The surface this nanobody covers, on a nucleotidyltransferase domain protein from Eubacteriales, spans an N-terminal helix, several strands and neighbouring helices and loops. All structures and binding effects here are computed predictions and may be mistaken.

Target sequence: MKMHSQEQIQTITKEIVDEVIQLLQENVYKIVLYGSYARGDFTKESDIDVLILLNCDKEQVMKYRKQISRLSSRIGLKNDVEVSLLLRDRETFEKQGDTLPFYKNVKKEGVALYE

Starting nanobody: QVQLVESGGGLVQPGGSLRLSCAASGSNFGLKVKGWYRQAPGKQRELVAHIYVVGNTKYADSVKGRFTISRDNAKNTVYLQMNSLKPEDTAVYYCNERNAFSGSGGYVNRGSGNSWGQGTQVTVSS

Folding the sequences together gives this model.
């Protein structure tokens, strides 16, 4: 099974948000769904793509990457879907958000899960 | 493109209640942030309420405790239950869908990523 209903996607994204907030607490600035699930053109092979923006600097972001990777794997396995969690500092995103194609696309299509 | 149609506005006495509905058509998925804004004559369009896909809600201070936003994903519809209405609530109410980086801060941002309905008039007067 790979094609999730809108209700299942709501449940999975709520789980992602709850787990991320539990791990990172007040460091979280925004959690954003992007990619095919945000556009609504996902397939059964599509990842659930989520960007986590933090209020901390790049060095602090790097400290959480391993924990975030474990979180994505656990939630993905539980829900039989690939979950891609991308962690970035807010400052880098804001400085590069109007120039890099990836960040431009996130700004264009991203859906706030938490802010 | 997505089309948003508001309904449920009207004339009501102070202390009364109204329930606004916003039906989305042409929308390909219901994950976007949904909200209600309002605009009184001569004023900027201001946030009333947001509802996020994960169920969280945010309200303008002026309506907390009186208004409730909700949604029904099966009907692709967002509701605003307005209780204890005051003359200050008189405005055109607009339904909105926005992306993560537009419409923050309680005011309408220019730019792409916002979809609006045509509005429904709410008038609170004796």
């Amino acid at each position: 099974m790979k094609m999730h209903s809108q209700e299942q996607i709501q449940t999975i994204t709520k789980e992602i948000v709850d787990e991320v907030i539990q791990l990172l607490q007040e460091n979280v600035y925004k959690i954003v769904l992007y990619g095919s699930y945000a556009r609504g053109d996902f397939t059964k092979e599509s990842d659930i793509d989520v960007l986590i923006l933090l209020n901390c600097d790049k060095e602090q972001v790097m400290k959480y990457r391993k924990q975030i990777s474990r979180l994505s794997s656990r939630i993905g396995l539980k829900n039989d879907v690939e979950v891609s969690l991308l962690l970035r500092d807010r400052e880098t995103f804001e400085k590069q958000g109007d120039t890099l194609p990836f960040y431009k696309n996130v700004k264009k299509e991203g859906v706030a899960l938490y802010e | 493109q997505v089309q948003l149609v508001e309904s449920g506005g009207g004339l009501v006495q102070p202390g009364g209640s109204l329930r606004l509905s916003c039906a989305a058509s042409g929308s390909n998925f219901g994950l976007k942030v949904k909200g209600w804004y309002r605009q009184a004559p001569g004023k900027q369009r201001e946030l009333v309420a947001h509802i996020y896909v994960v169920g969280n809600t945010k309200y303008a201070d002026s309506v907390k405790g009186r208004f409730t936003i909700s949604r029904d994903n099966a009907k692709n519809t967002v509701y605003l239950q307005m209780n204890s209405l005051k003359p200050e609530d008189t405005a055109v109410y607009y339904c909105n869908e926005r992306n993560a980086f537009s419409g923050s801060g309680g005011y309408v941002n220019r730019g792409s990523g916002n979809s609006w309905g045509q509005g429904t008039q709410v008038t609170v007067s004796s």

Residues are numbered sequentially along each chain, without an antibody numbering scheme. Each mutant is made from the current lead, the best design so far, and compared with it.

What does Phe101Glu do in CDR3, where the binder's ring lies against target Lys30, Val32, Leu53, Phe93, Val106 and Lys107? It is predicted to be severely damaging, and no reliable binding arrangement emerges. Despite the lysines, this patch is largely hydrophobic and probably accommodates a charge poorly.

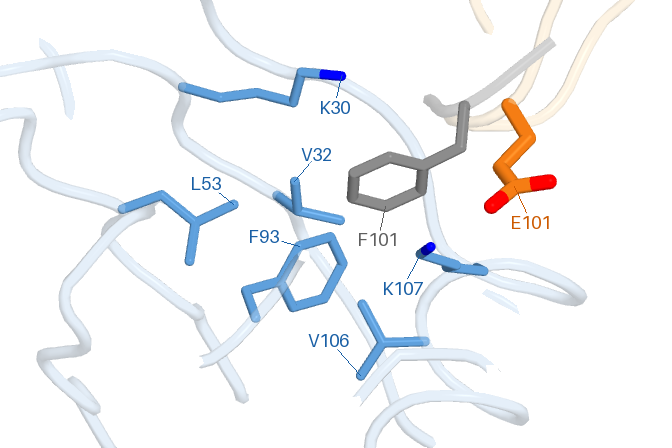
Phe101Glu, with the old side chain gray, the new one orange, and target Lys30, Val32, Leu53, Phe93, Val106 and Lys107 blue. Only one of the repeated predictions is pictured each time, with dashes for its possible hydrogen bonds; some don't hold up in repeat predictions, and the text doesn't count them.

How does Gly30Ser fare in CDR1, where the binder's glycine only grazes target Gln6? Predicted affinity increases, and this mutant becomes the current lead. Serine makes no lasting target contact here, so the interface offers no direct explanation. It may steady the loop, being less flexible than glycine.

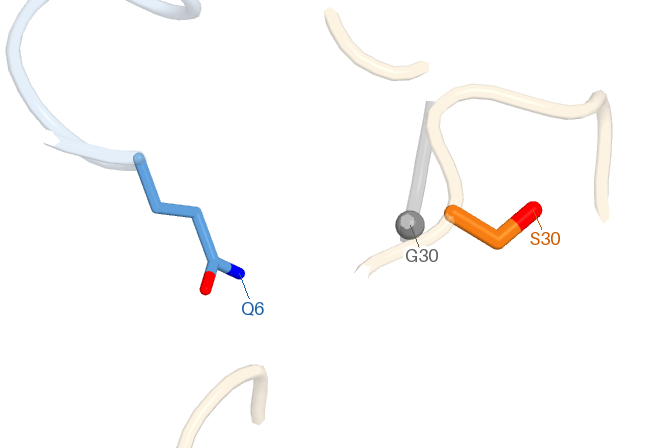
Gly30Ser beside target Gln6.

Binder Ala100, in CDR3, rests on target Val32, Val111 and Ala112 while its backbone hydrogen-bonds to target Lys30 and Gly110, so what follows from Ala100Lys? Predicted binding is sharply reduced, with no dependable model of the complex. A long, charged side chain probably cannot fit where the backbones approach so closely.

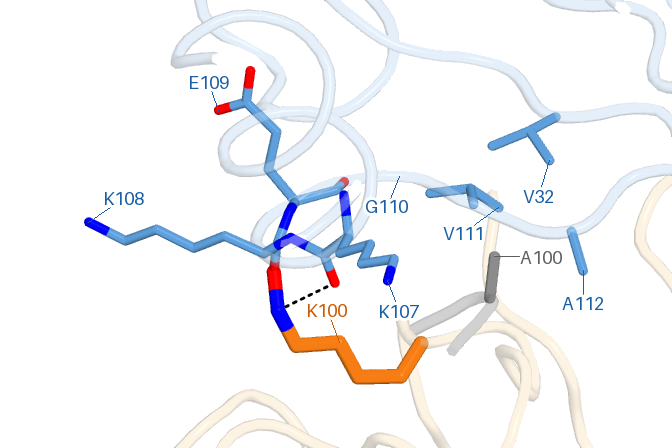
Ala100Lys among target Val32, Lys107, Gly110, Val111 and Ala112.

In the current lead, Phe29 of CDR1 leans on target Gln6, so what is the effect of Phe29Pro? This replacement is expected to hurt greatly, and the binder finds no convincing placement. Proline removes the aromatic ring, restricts the backbone and lacks an amide hydrogen, any of which might upset the loop.

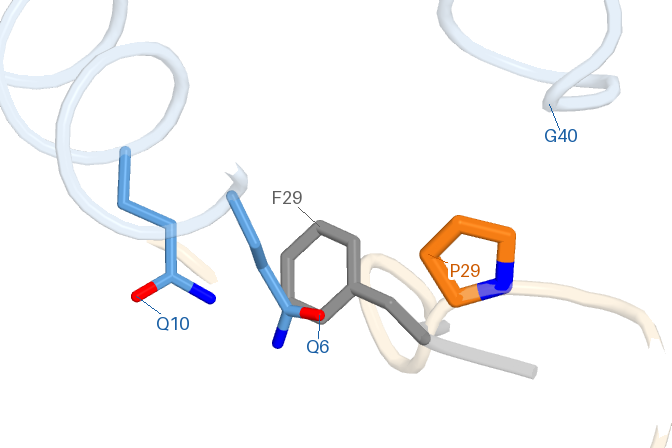
Phe29Pro near target Gln6, Gln10 and Gly40.

What happens with Phe101Leu, at the binder ring that sits in the patch around target Val32, Leu53 and Phe93? It is predicted to impair binding heavily. The nanobody shifts and Leu101 lands against target Glu115. Binder Val54 gains target Val17 but loses Leu113, while binder Val33 and Asn73 leave target Ala112 and Gln6, respectively. Hydrophobicity alone seems insufficient, and the patch probably needs the ring's size and flat shape.

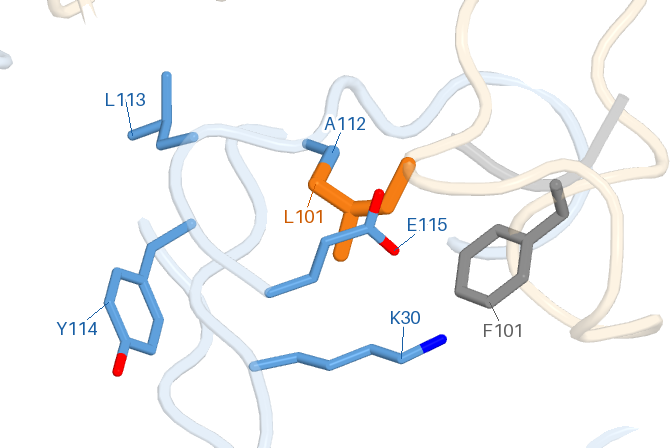
Phe101Leu, with the old binder overlaid on the new pose, near target Lys30, Ala112, Leu113, Tyr114 and Glu115.

Binder Asn109, in CDR3, has no stable contact with the target, so how does Asn109Tyr turn out? Predicted affinity decreases steeply. Tyrosine makes no stable contact either, while binder Phe29 gains target Phe42 and binder Asn73 loses target Gln6. These small changes do not explain the loss, which may arise from the shape of CDR3.

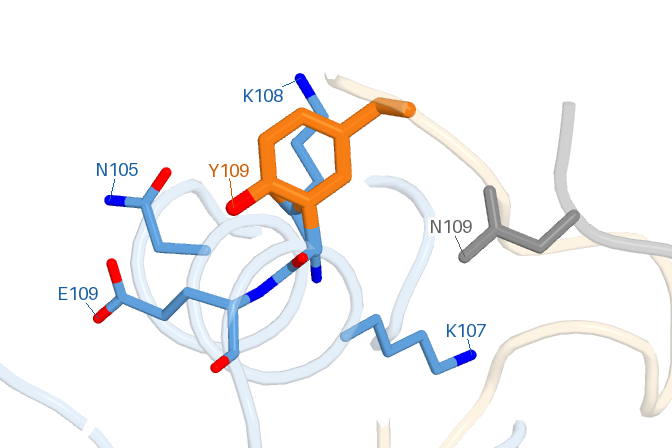
Asn109Tyr, with the old binder overlaid on the new pose, near target Asn105, Lys107, Lys108 and Glu109.

What about Tyr107Val, at a CDR3 tyrosine that just brushes target Lys107? Predicted binding is essentially unchanged, and the current lead stays. Valine has no persistent target contact, and binder Phe29 picks up target Phe42. The tyrosine's glancing touch apparently contributes little.

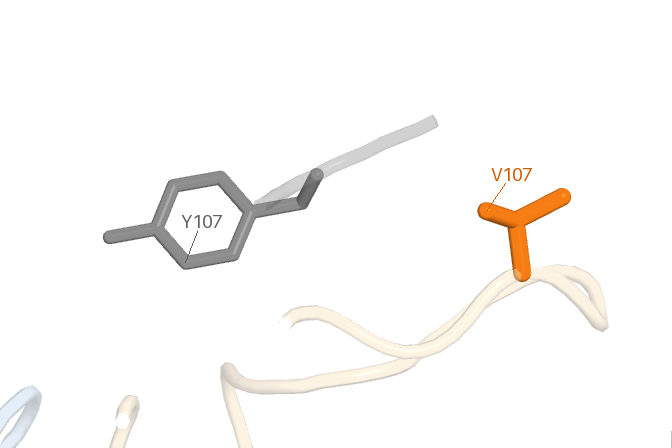
Tyr107Val, with the old binder overlaid on the new pose and no target residue close enough to draw.

Val54 of CDR2 nestles against target Thr13, Lys14 and Leu113, so what comes of Val54Gln? It is predicted to be tolerated, without enough benefit to be kept. Glutamine retains those neighbours and hydrogen-bonds to the backbone of target Leu113, while binder Val53 stops resting on target Gln10. The gain and loss may cancel.

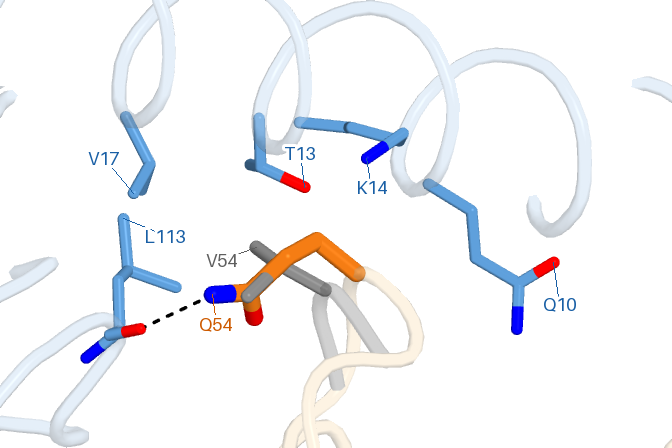
Val54Gln among target Gln10, Thr13, Lys14, Val17 and Leu113.

How does Tyr107Glu perform, putting a negative charge where the binder's tyrosine skims target Lys107? Predicted affinity holds roughly level, and the replacement is left behind. Glutamate forms no lasting contact, even with that lysine. Together with the valine result, this suggests a position largely outside the interface.

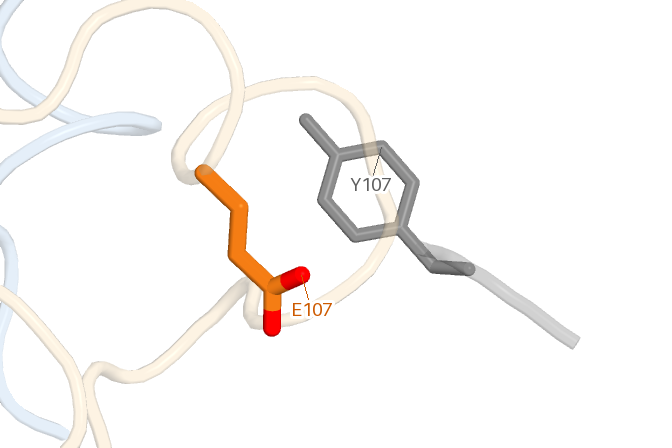
Tyr107Glu, with the old binder overlaid on the new pose and no target residue within drawing range.

Asn56 of CDR2 lightly touches target Tyr114, so what does Asn56Ile bring? It is expected neither to help nor to hurt appreciably, and is not retained. Isoleucine settles against that tyrosine, while binder Asn73 loses target Gln6. Hydrophobic contact at this edge seems to be worth little overall.

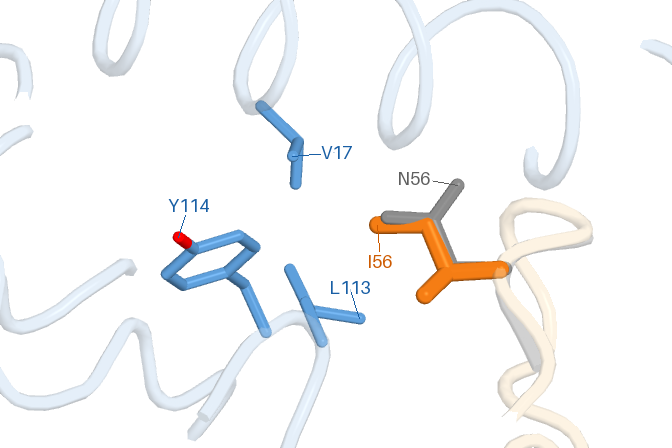
Asn56Ile near target Val17, Leu113 and Tyr114.

What is the result of Val33Asp in CDR1, where the binder's valine lies against target Ala112? It is predicted to be advantageous, and joins Gly30Ser in the current lead. Aspartate hydrogen-bonds to the backbone of Ala112. Binder Asn28 now rests on target Gly40 and hydrogen-bonds to target Gln6 and the Tyr37 backbone, while binder Phe29 and Asn73 lose their contact with Gln6. Satisfying a backbone group on the target's strand, resettling CDR1, or both could account for the gain.

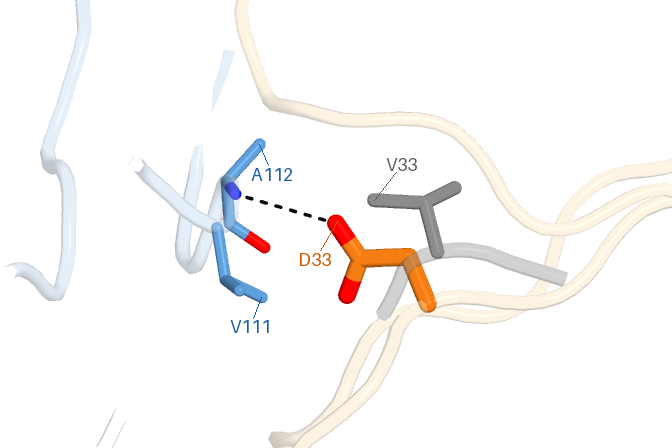
Val33Asp beside target Val111 and Ala112.

Arg110 of the binder's CDR3 makes no regular target contact, so what does the charge reversal Arg110Glu do? Predicted binding is about the same, leaving the current lead in place. Glutamate also stays clear of the target, which is probably why the charge matters little.

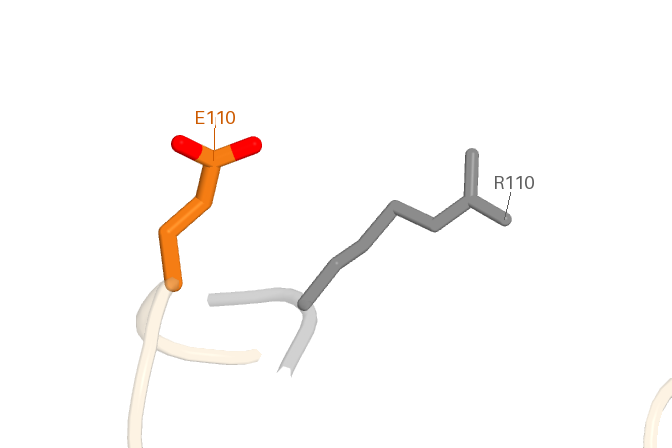
Arg110Glu, with no target residue near enough to be shown.

By now binder Ser30 lies against target Gln6 and hydrogen-bonds to it through its own backbone, so how does Ser30Asp fare? It is predicted to be very damaging. The backbone bond survives, but the close fit against Gln6 goes, as do binder Asn28's links to target Gln6, Tyr37 and Gly40. Binder Phe29 instead meets target Gln6, Ile9 and Phe42, much as it did at the start. The larger, charged side chain may disrupt a CDR1 arrangement that serine supports.

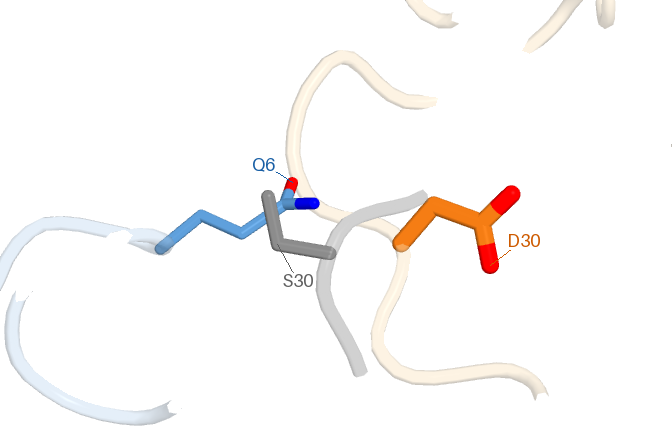
Ser30Asp, with the old binder overlaid on the new pose, beside target Gln6.

Leu31 of CDR1 sits among target Gln6, Ile9, Gln10 and Tyr37, so what follows from Leu31Val? Predicted affinity decreases drastically, and no trustworthy complex is obtained. Valine is shorter and branches nearer the backbone, so it probably cannot fill the space that leucine reaches.

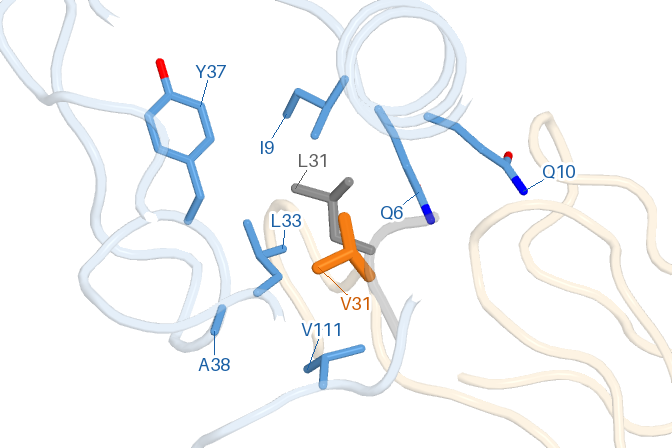
Leu31Val among target Gln6, Ile9, Gln10, Leu33, Tyr37, Ala38 and Val111.

What does Val54Arg do, where the binder's valine meets target Thr13, Lys14 and Leu113? It is expected to hurt badly, leaving the binder without a credible docking position. Since glutamine was tolerated on an earlier lead, polarity alone is an unlikely cause. Arginine's greater length, or its positive charge beside Lys14, is more plausible.

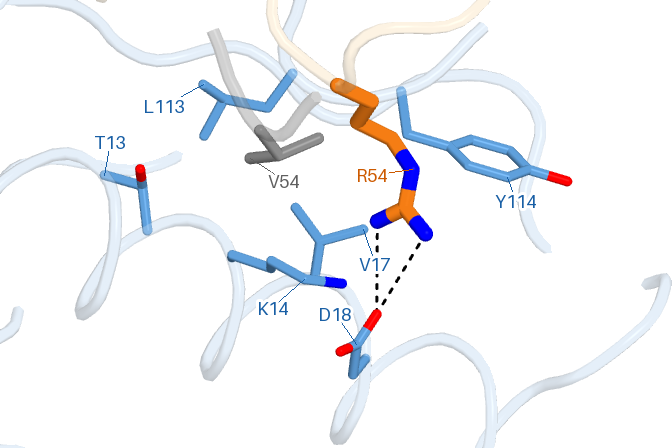
Val54Arg near target Thr13, Lys14, Val17, Asp18, Leu113 and Tyr114.

The best design overall is Gly30Ser+Val33Asp. Its predicted binding is greatly improved over the starting nanobody, although confidence in the modelled interface is only moderate.

Final nanobody: QVQLVESGGGLVQPGGSLRLSCAASGSNFSLKDKGWYRQAPGKQRELVAHIYVVGNTKYADSVKGRFTISRDNAKNTVYLQMNSLKPEDTAVYYCNERNAFSGSGGYVNRGSGNSWGQGTQVTVSS

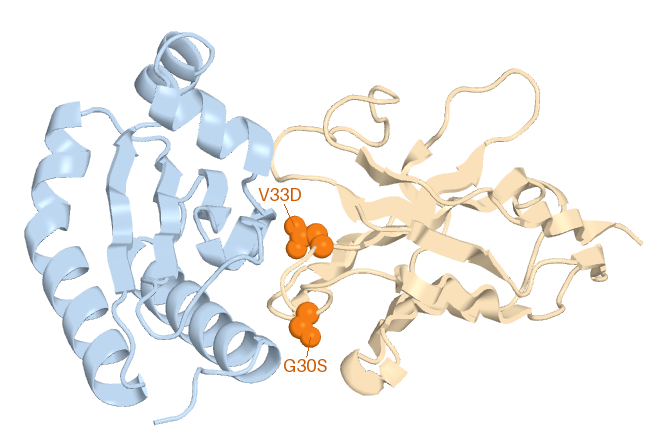
The final complex, with the target pale blue, the binder pale orange and the side chains that differ from the start as orange spheres.

For this target, the predictions favor a CDR3 with phenylalanine at binder position 101, filling the patch around target Val32, Leu53 and Phe93, and a small alanine at 100, where the backbones meet. In CDR1 they favor a small, neutral serine at 30, leucine at 31 reaching target Ile9 and Tyr37, and aspartate at 33 bonding to the target's Ala112 backbone. Binder position 54 suits a neutral side chain, either valine or glutamine. Binder Tyr52 and Arg98 also engage target Glu115, through a hydrogen bond and a salt bridge, though neither was varied.

The predictions disfavor glutamate or leucine at binder position 101, long positive side chains at 100 and 54, valine at 31, aspartate at 30 and proline at 29. Binder positions 56, 107 and 110 accept the replacements tried with little predicted effect, but tyrosine is best avoided at 109, which shows that a position can matter without steadily touching the target.